Designing a minibinder against a GCN5 family acetyltransferase

The surface we are looking at belongs to a GCN5 family acetyltransferase from Pseudomonadota. It offers the exposed edge of a beta sheet, with hydrophobic patches on the neighbouring strands and helices, and a scattering of arginines around them. Our 71-residue minibinder pairs its second strand with that edge and lays its long N-terminal region across the adjoining surface.

Here is the target sequence: MPRARVAAMMQEMPLIVARREGRITGFLMTTTRAMNADLPIVQAMFAAYHGTPDAYVYGPICVGEAERGKGLAQRMFAELRRLERGREGILFIRKDNQPSLRAHLKMGMKEVASFPFNGFDFAVYSYIG

And here is the starting binder: MEEVPEEAKQLFADMSEEEAREAWRELLDILDEAERDGEGSEVEPAAILPQKDDDGEPVEIIILEKKPKKN

Every structure and outcome here is computed, and none has been checked by experiment. We compare each candidate with the reference, meaning the best design so far, and all replacements are in the binder.

1. When A8L is applied, predicted binding should persist unchanged. The binder's Ala8, in the N-terminal loop, rests against target Pro60, and leucine does the same. The larger side chain finds no additional partner, and we keep the starting design as the reference.

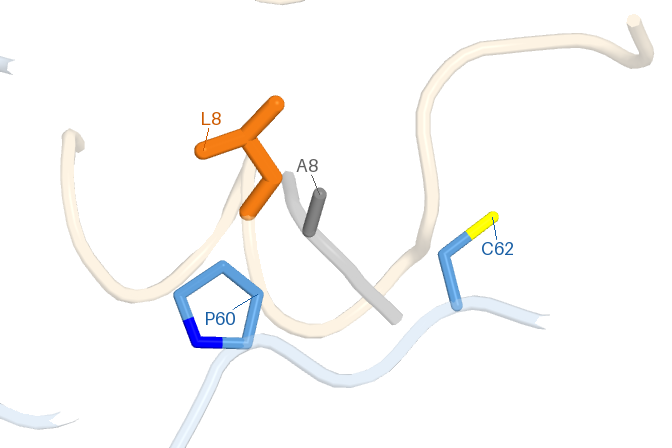
A8L beside target Pro60 and Cys62, with the old side chain in gray, the new one in orange and target residues in blue. These views use one predicted model apiece and draw its polar contacts as dashes; the text goes by what most predictions agree on, which may be fewer bonds.

2. Next we model L64F, and it appears to leave binding unaffected. On the binder's second strand, Leu64 touches target Leu15 and Val17. Phenylalanine keeps the Val17 contact and the backbone hydrogen bond to Leu15, though it stops packing against that leucine. Perhaps the strand pairing matters more than the exact side chain.

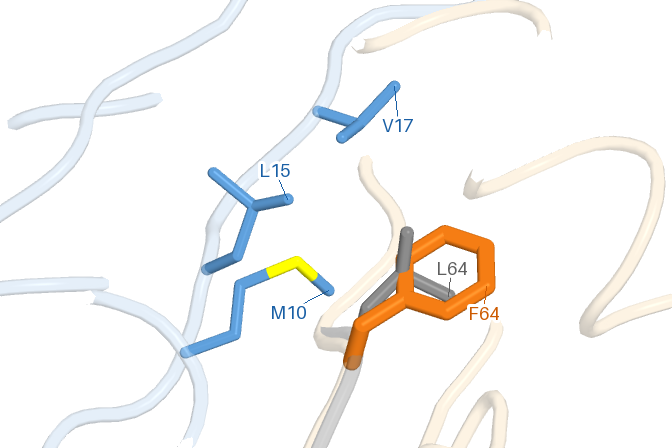
L64F with target Met10, Leu15 and Val17.

3. Here E19V keeps predicted binding steady. Neither glutamate nor valine makes a lasting contact with the target from this loop position, so trading a charge for a hydrophobic group probably has little to act on.

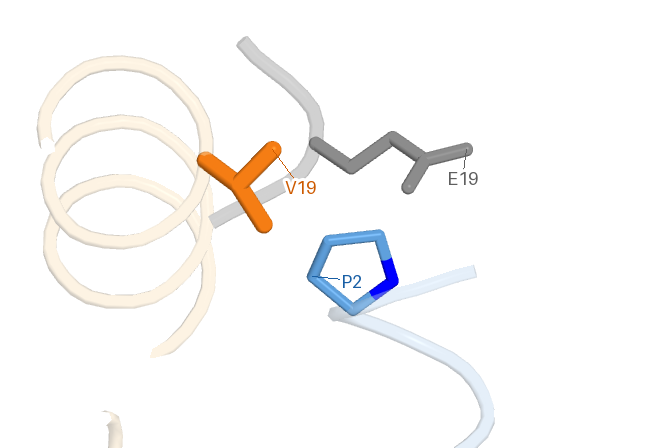
E19V shown with target Pro2.

4. The modelled grip of the E35Y candidate neither tightens nor loosens. The binder's loop residue Glu35 lies against target Arg23 and Ile24 and hydrogen-bonds to the Ile24 backbone. Tyrosine gives up that bond and spreads over target Val17, Arg19 and Ile24, which looks like an even exchange of polar contact for packing.

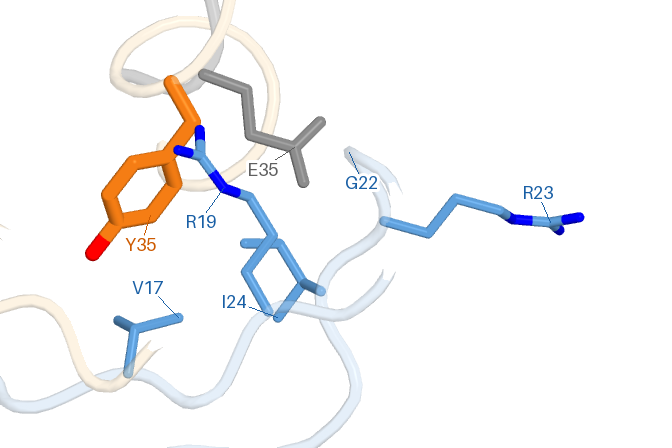
E35Y among target Val17, Arg19, Arg23 and Ile24.

5. The P5L candidate, modelled in complex with the target, is seemingly no different as a binder. Pro5, in the binder's N-terminal loop, touches target Cys62, whereas leucine has no settled partner. The pose shifts, and binder Leu28 reaches target Ile24 while binder Glu35 forms a salt bridge with target Arg19, possibly making up for what is lost.

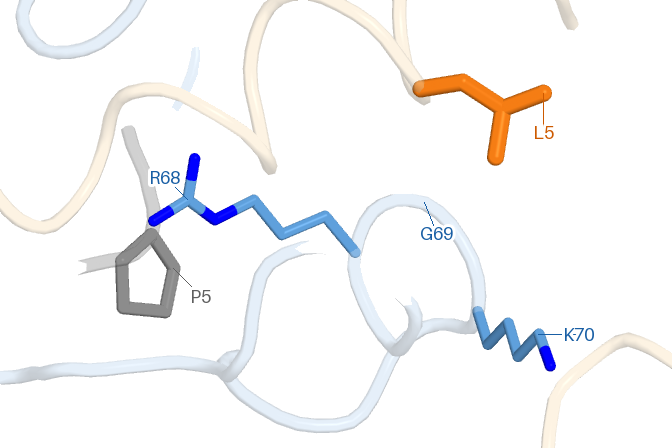
P5L with target Arg68, Gly69 and Lys70, the old binder superimposed on the new pose.

6. For the binder in this complex, L27M is predicted to be an affinity-neutral change. Leucine at this loop position sits against target Val6, Phe27 and Met29, and methionine meets the same residues. That hydrophobic patch seems to accept either of these similarly sized side chains.

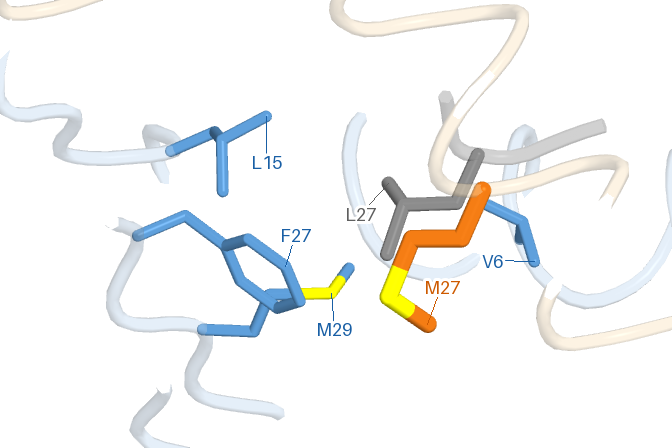
L27M with target Val6, Leu15, Phe27 and Met29.

7. When A8M and I61D are applied together, predicted binding should weaken. In the reference, binder Ala8 touches target Pro60, and Ile61, on the binder's second strand, lies against target Ala18, Arg75 and Glu79. The candidate cannot be placed reliably on the target, so we have no new contacts to read. Aspartate would remove hydrophobic packing and put a negative charge near Glu79, making it the likelier cause, but neither replacement is tested alone. We carry neither forward.

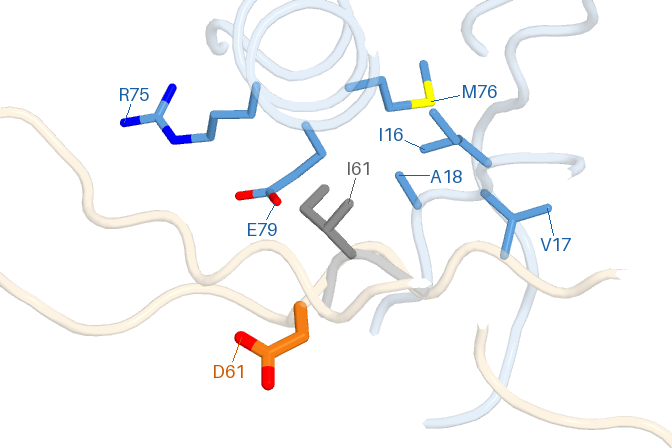
I61D overlaid on the earlier design's pose, with target Ala18, Arg75, Met76 and Glu79.

8. What we model in this case is E19K with E26L, and the pair appears to enhance binding. Both sit in the binder's long loop region. Glu26 has a salt bridge to target Arg3; in the candidate the pose shifts, and Leu26 settles against target Ile24, Thr25, Phe27 and Cys62. Binder Lys19, unlike the glutamate it replaces, reaches target Arg68, although their charges are alike. Binder Gln10 moves from target Phe92 to Pro40, Ile41 and Phe117, while binder Pro5 and Ala8 leave target Cys62 and Pro60. Covering a largely hydrophobic patch with leucine is a plausible explanation, but this comparison cannot separate the replacements. Both go into the new reference.

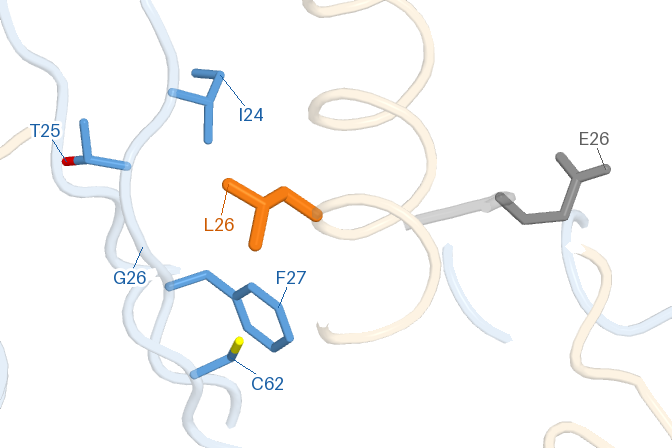
E26L with target Ile24, Thr25, Phe27 and Cys62, the old binder superimposed on the new pose.

9. Here E60D holds computed binding steady. Glu60, on the binder's second strand, meets target Arg19 through packing, a salt bridge and a backbone hydrogen bond. The shorter aspartate retains only the backbone bond, which suggests that the side-chain interactions are dispensable.

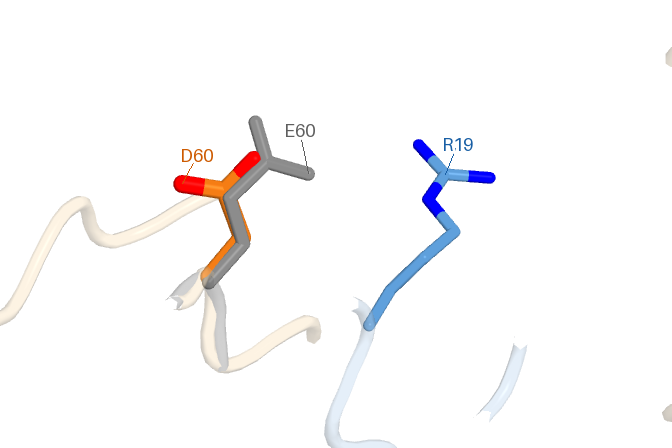
E60D beside target Arg19.

10. With V43L, the predicted grip on the target is neither tighter nor looser. Val43, on the binder's first strand, touches target Met10, and leucine extends to Gln11 as well. The added reach brings no evident benefit, so valine stays.

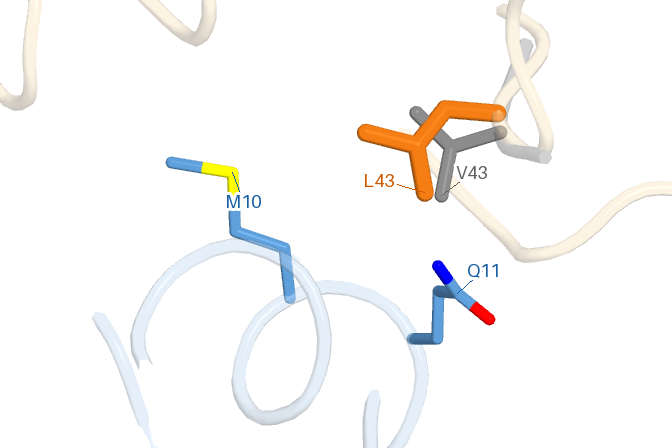
V43L with target Met10 and Gln11.

11. The candidate carrying E42D and K52R, modelled on the target, seems to bind no differently. At binder loop position 42, aspartate keeps glutamate's contact with target Gln11 and adds a hydrogen bond. Position 52, on the binder's first strand, bonds to target Arg75 through its backbone, which lysine and arginine can do equally well.

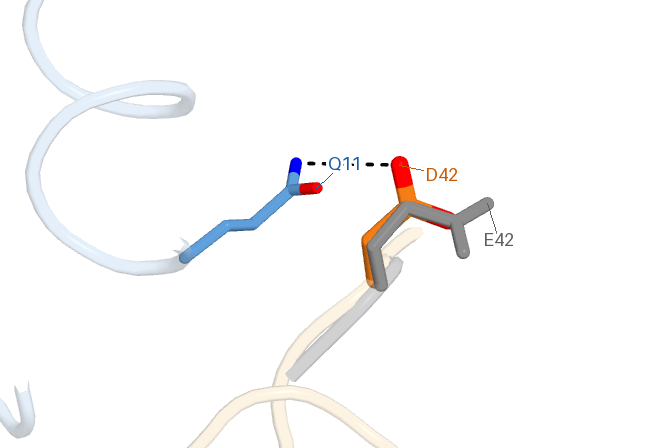
E42D beside target Gln11.

12. Taken together, A8S and E33D are computed to be affinity-neutral. Both are loop replacements. Serine grazes target Arg5, where alanine has no regular contact. Binder Glu33 forms a salt bridge with target Arg19, while aspartate loses it and only brushes target Ile24. Again, an individual salt bridge to Arg19 seems expendable.

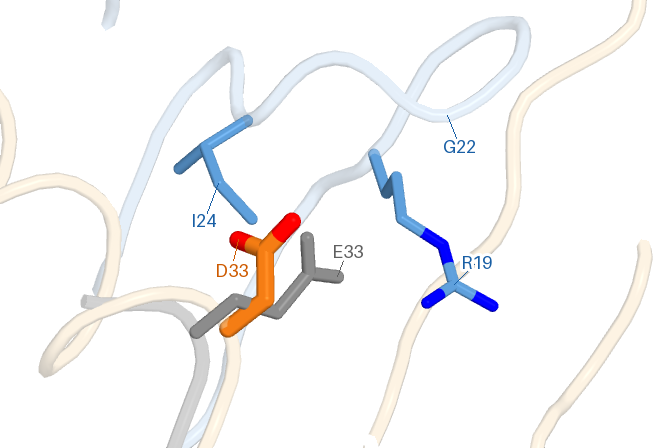
E33D with target Arg19, Gly22 and Ile24.

13. When K19H and V59F are applied, binding is expected to remain as it is. Histidine lies against target Arg68, as lysine does. On the binder's second strand, Val59 touches target Leu72, and phenylalanine adds Ala18, Arg20 and Arg75. But binder Ile61 loses target Ala18, and binder Gln51 loses its hydrogen bond to target Glu79, so gains and losses may cancel.

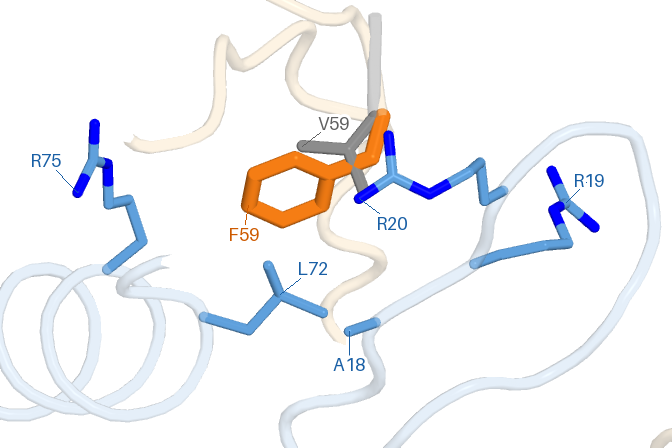
V59F among target Ala18, Arg20, Leu72 and Arg75.

14. Now we model L11V with L64W, and binding appears unaffected. The binder's loop residue Leu11 contacts target Met9 and Leu39, whereas valine contacts Pro60. Tryptophan at binder position 64 packs against target Met10 and Val17 and preserves the backbone bond to Leu15. As with phenylalanine, the strand pairing seems to accommodate a large ring without profiting from it.

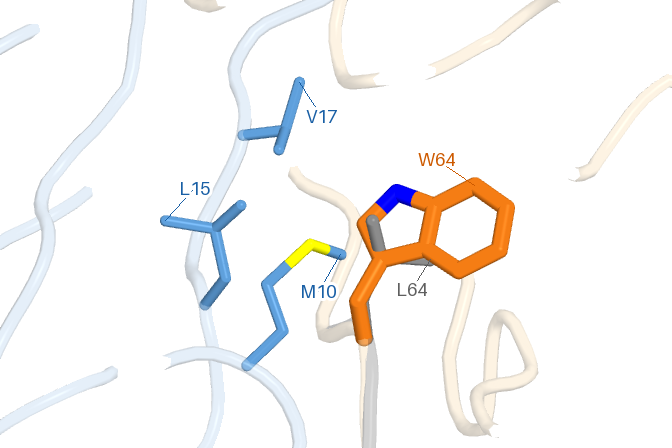
L64W with target Met10, Leu15 and Val17.

15. Here D14N and E57I leave predicted binding level. The binder's loop residue Asp14 hydrogen-bonds to target Asn97 and the backbone of Arg94. Asparagine still bonds to both, now using its own backbone for Asn97, so the charge looks unnecessary. On the binder's second strand, position 57 only skims target Arg20 with either side chain.

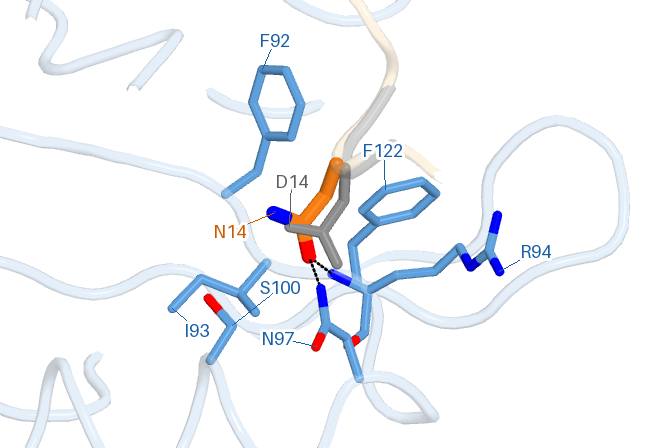
D14N with target Phe92, Ile93, Arg94 and Asn97.

16. The computed grip of the candidate with K19E and K52R neither tightens nor loosens. Glutamate turns the like-charge encounter with target Arg68 into a salt bridge, but binder Glu22 loses its own bridge to that arginine. One partner may simply substitute for another. Binder position 52 keeps its backbone bond to target Arg75.

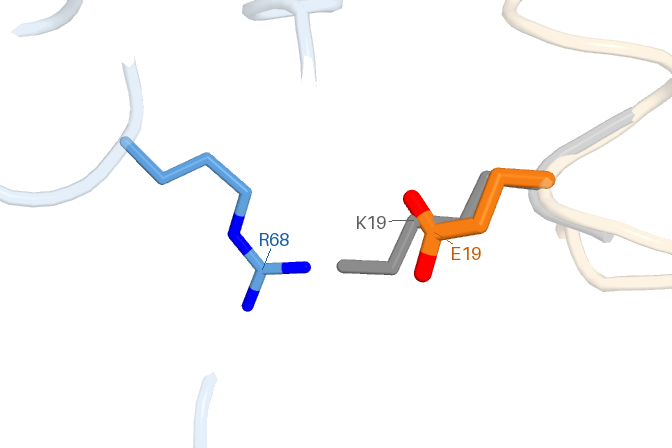
K19E beside target Arg68.

17. The A8L candidate, modelled in complex with the target, is seemingly a stronger binder. In this reference, binder Ala8 has no persistent partner, while leucine lightly touches target Pro2, Arg5, Val6 and Met9. Recall that the same replacement makes no difference in the starting pose, where it faces target Pro60. The shifted pose may let leucine reach along the target's N-terminal helix, as alanine and serine cannot, though such faint contacts explain the gain only partly. Leu8 joins the reference.

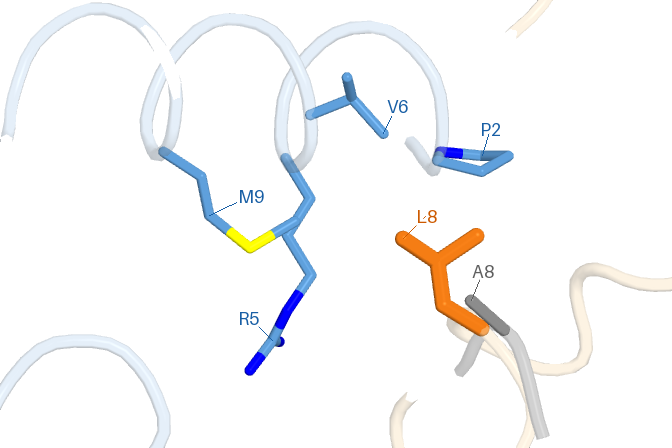
A8L with target Pro2, Arg5, Val6 and Met9.

18. On its own, K19E is predicted to be an affinity-neutral change. Binder Lys19 lies against target Arg68 despite their shared charge, and glutamate hardly reaches it. Relief from repulsion may balance the lost packing, or the position may matter little. We keep lysine.

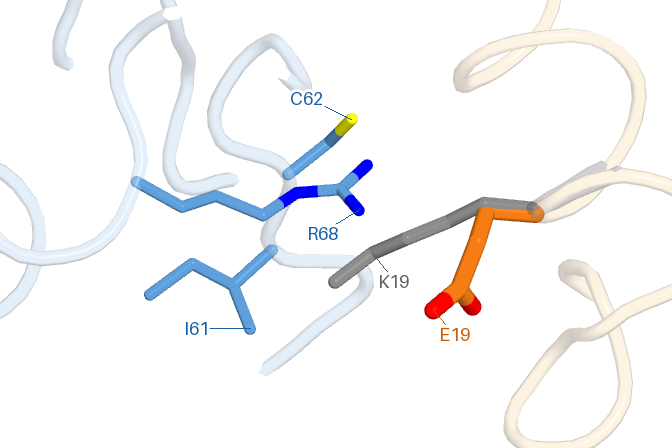
K19E with target Ile61, Cys62 and Arg68.

The best design overall is therefore candidate 17, which carries A8L, E19K and E26L. It is predicted to bind far better than the start, and its interface is modelled with confidence.

Here is its sequence: MEEVPEELKQLFADMSEEKAREAWRLLLDILDEAERDGEGSEVEPAAILPQKDDDGEPVEIIILEKKPKKN

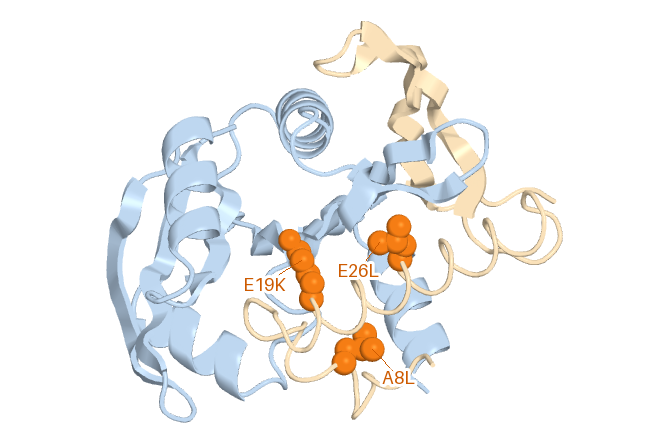
The final complex, with the target in pale blue, the binder in pale orange, and the A8L, E19K and E26L side chains as orange spheres.

So what does this target want from a binder? The predictions favor hydrophobic side chains along the binder's long loop region. Leu26 covers the target patch around Ile24, Phe27 and Cys62, with binder Leu27, Ile30 and Leu31 on the surface alongside. Leu26 is never tested alone, but the tolerance of position 19 for lysine, histidine and glutamate points to the leucine as the useful member of its pair. In that pose, leucine is also favored at binder position 8, near the target's N-terminal helix. Binder Gln10 and Asp14 supply polar contacts, and a neutral amide appears to serve equally well at 14.

The favored models also keep the strand pairing, in which binder positions 60, 62 and 64 bond through their backbones to target Arg19, Val17 and Leu15. Position 64 accepts leucine or an aromatic ring, and position 60 accepts either acid. Extra bulk at 43, 59 or 64 brings no predicted gain, and neither does rearranging the salt bridges to target Arg19 or Arg68. The replacement to avoid is probably an acid at binder position 61, although that evidence comes from a paired change. There, close to target Glu79, the predictions favor keeping the hydrophobic isoleucine.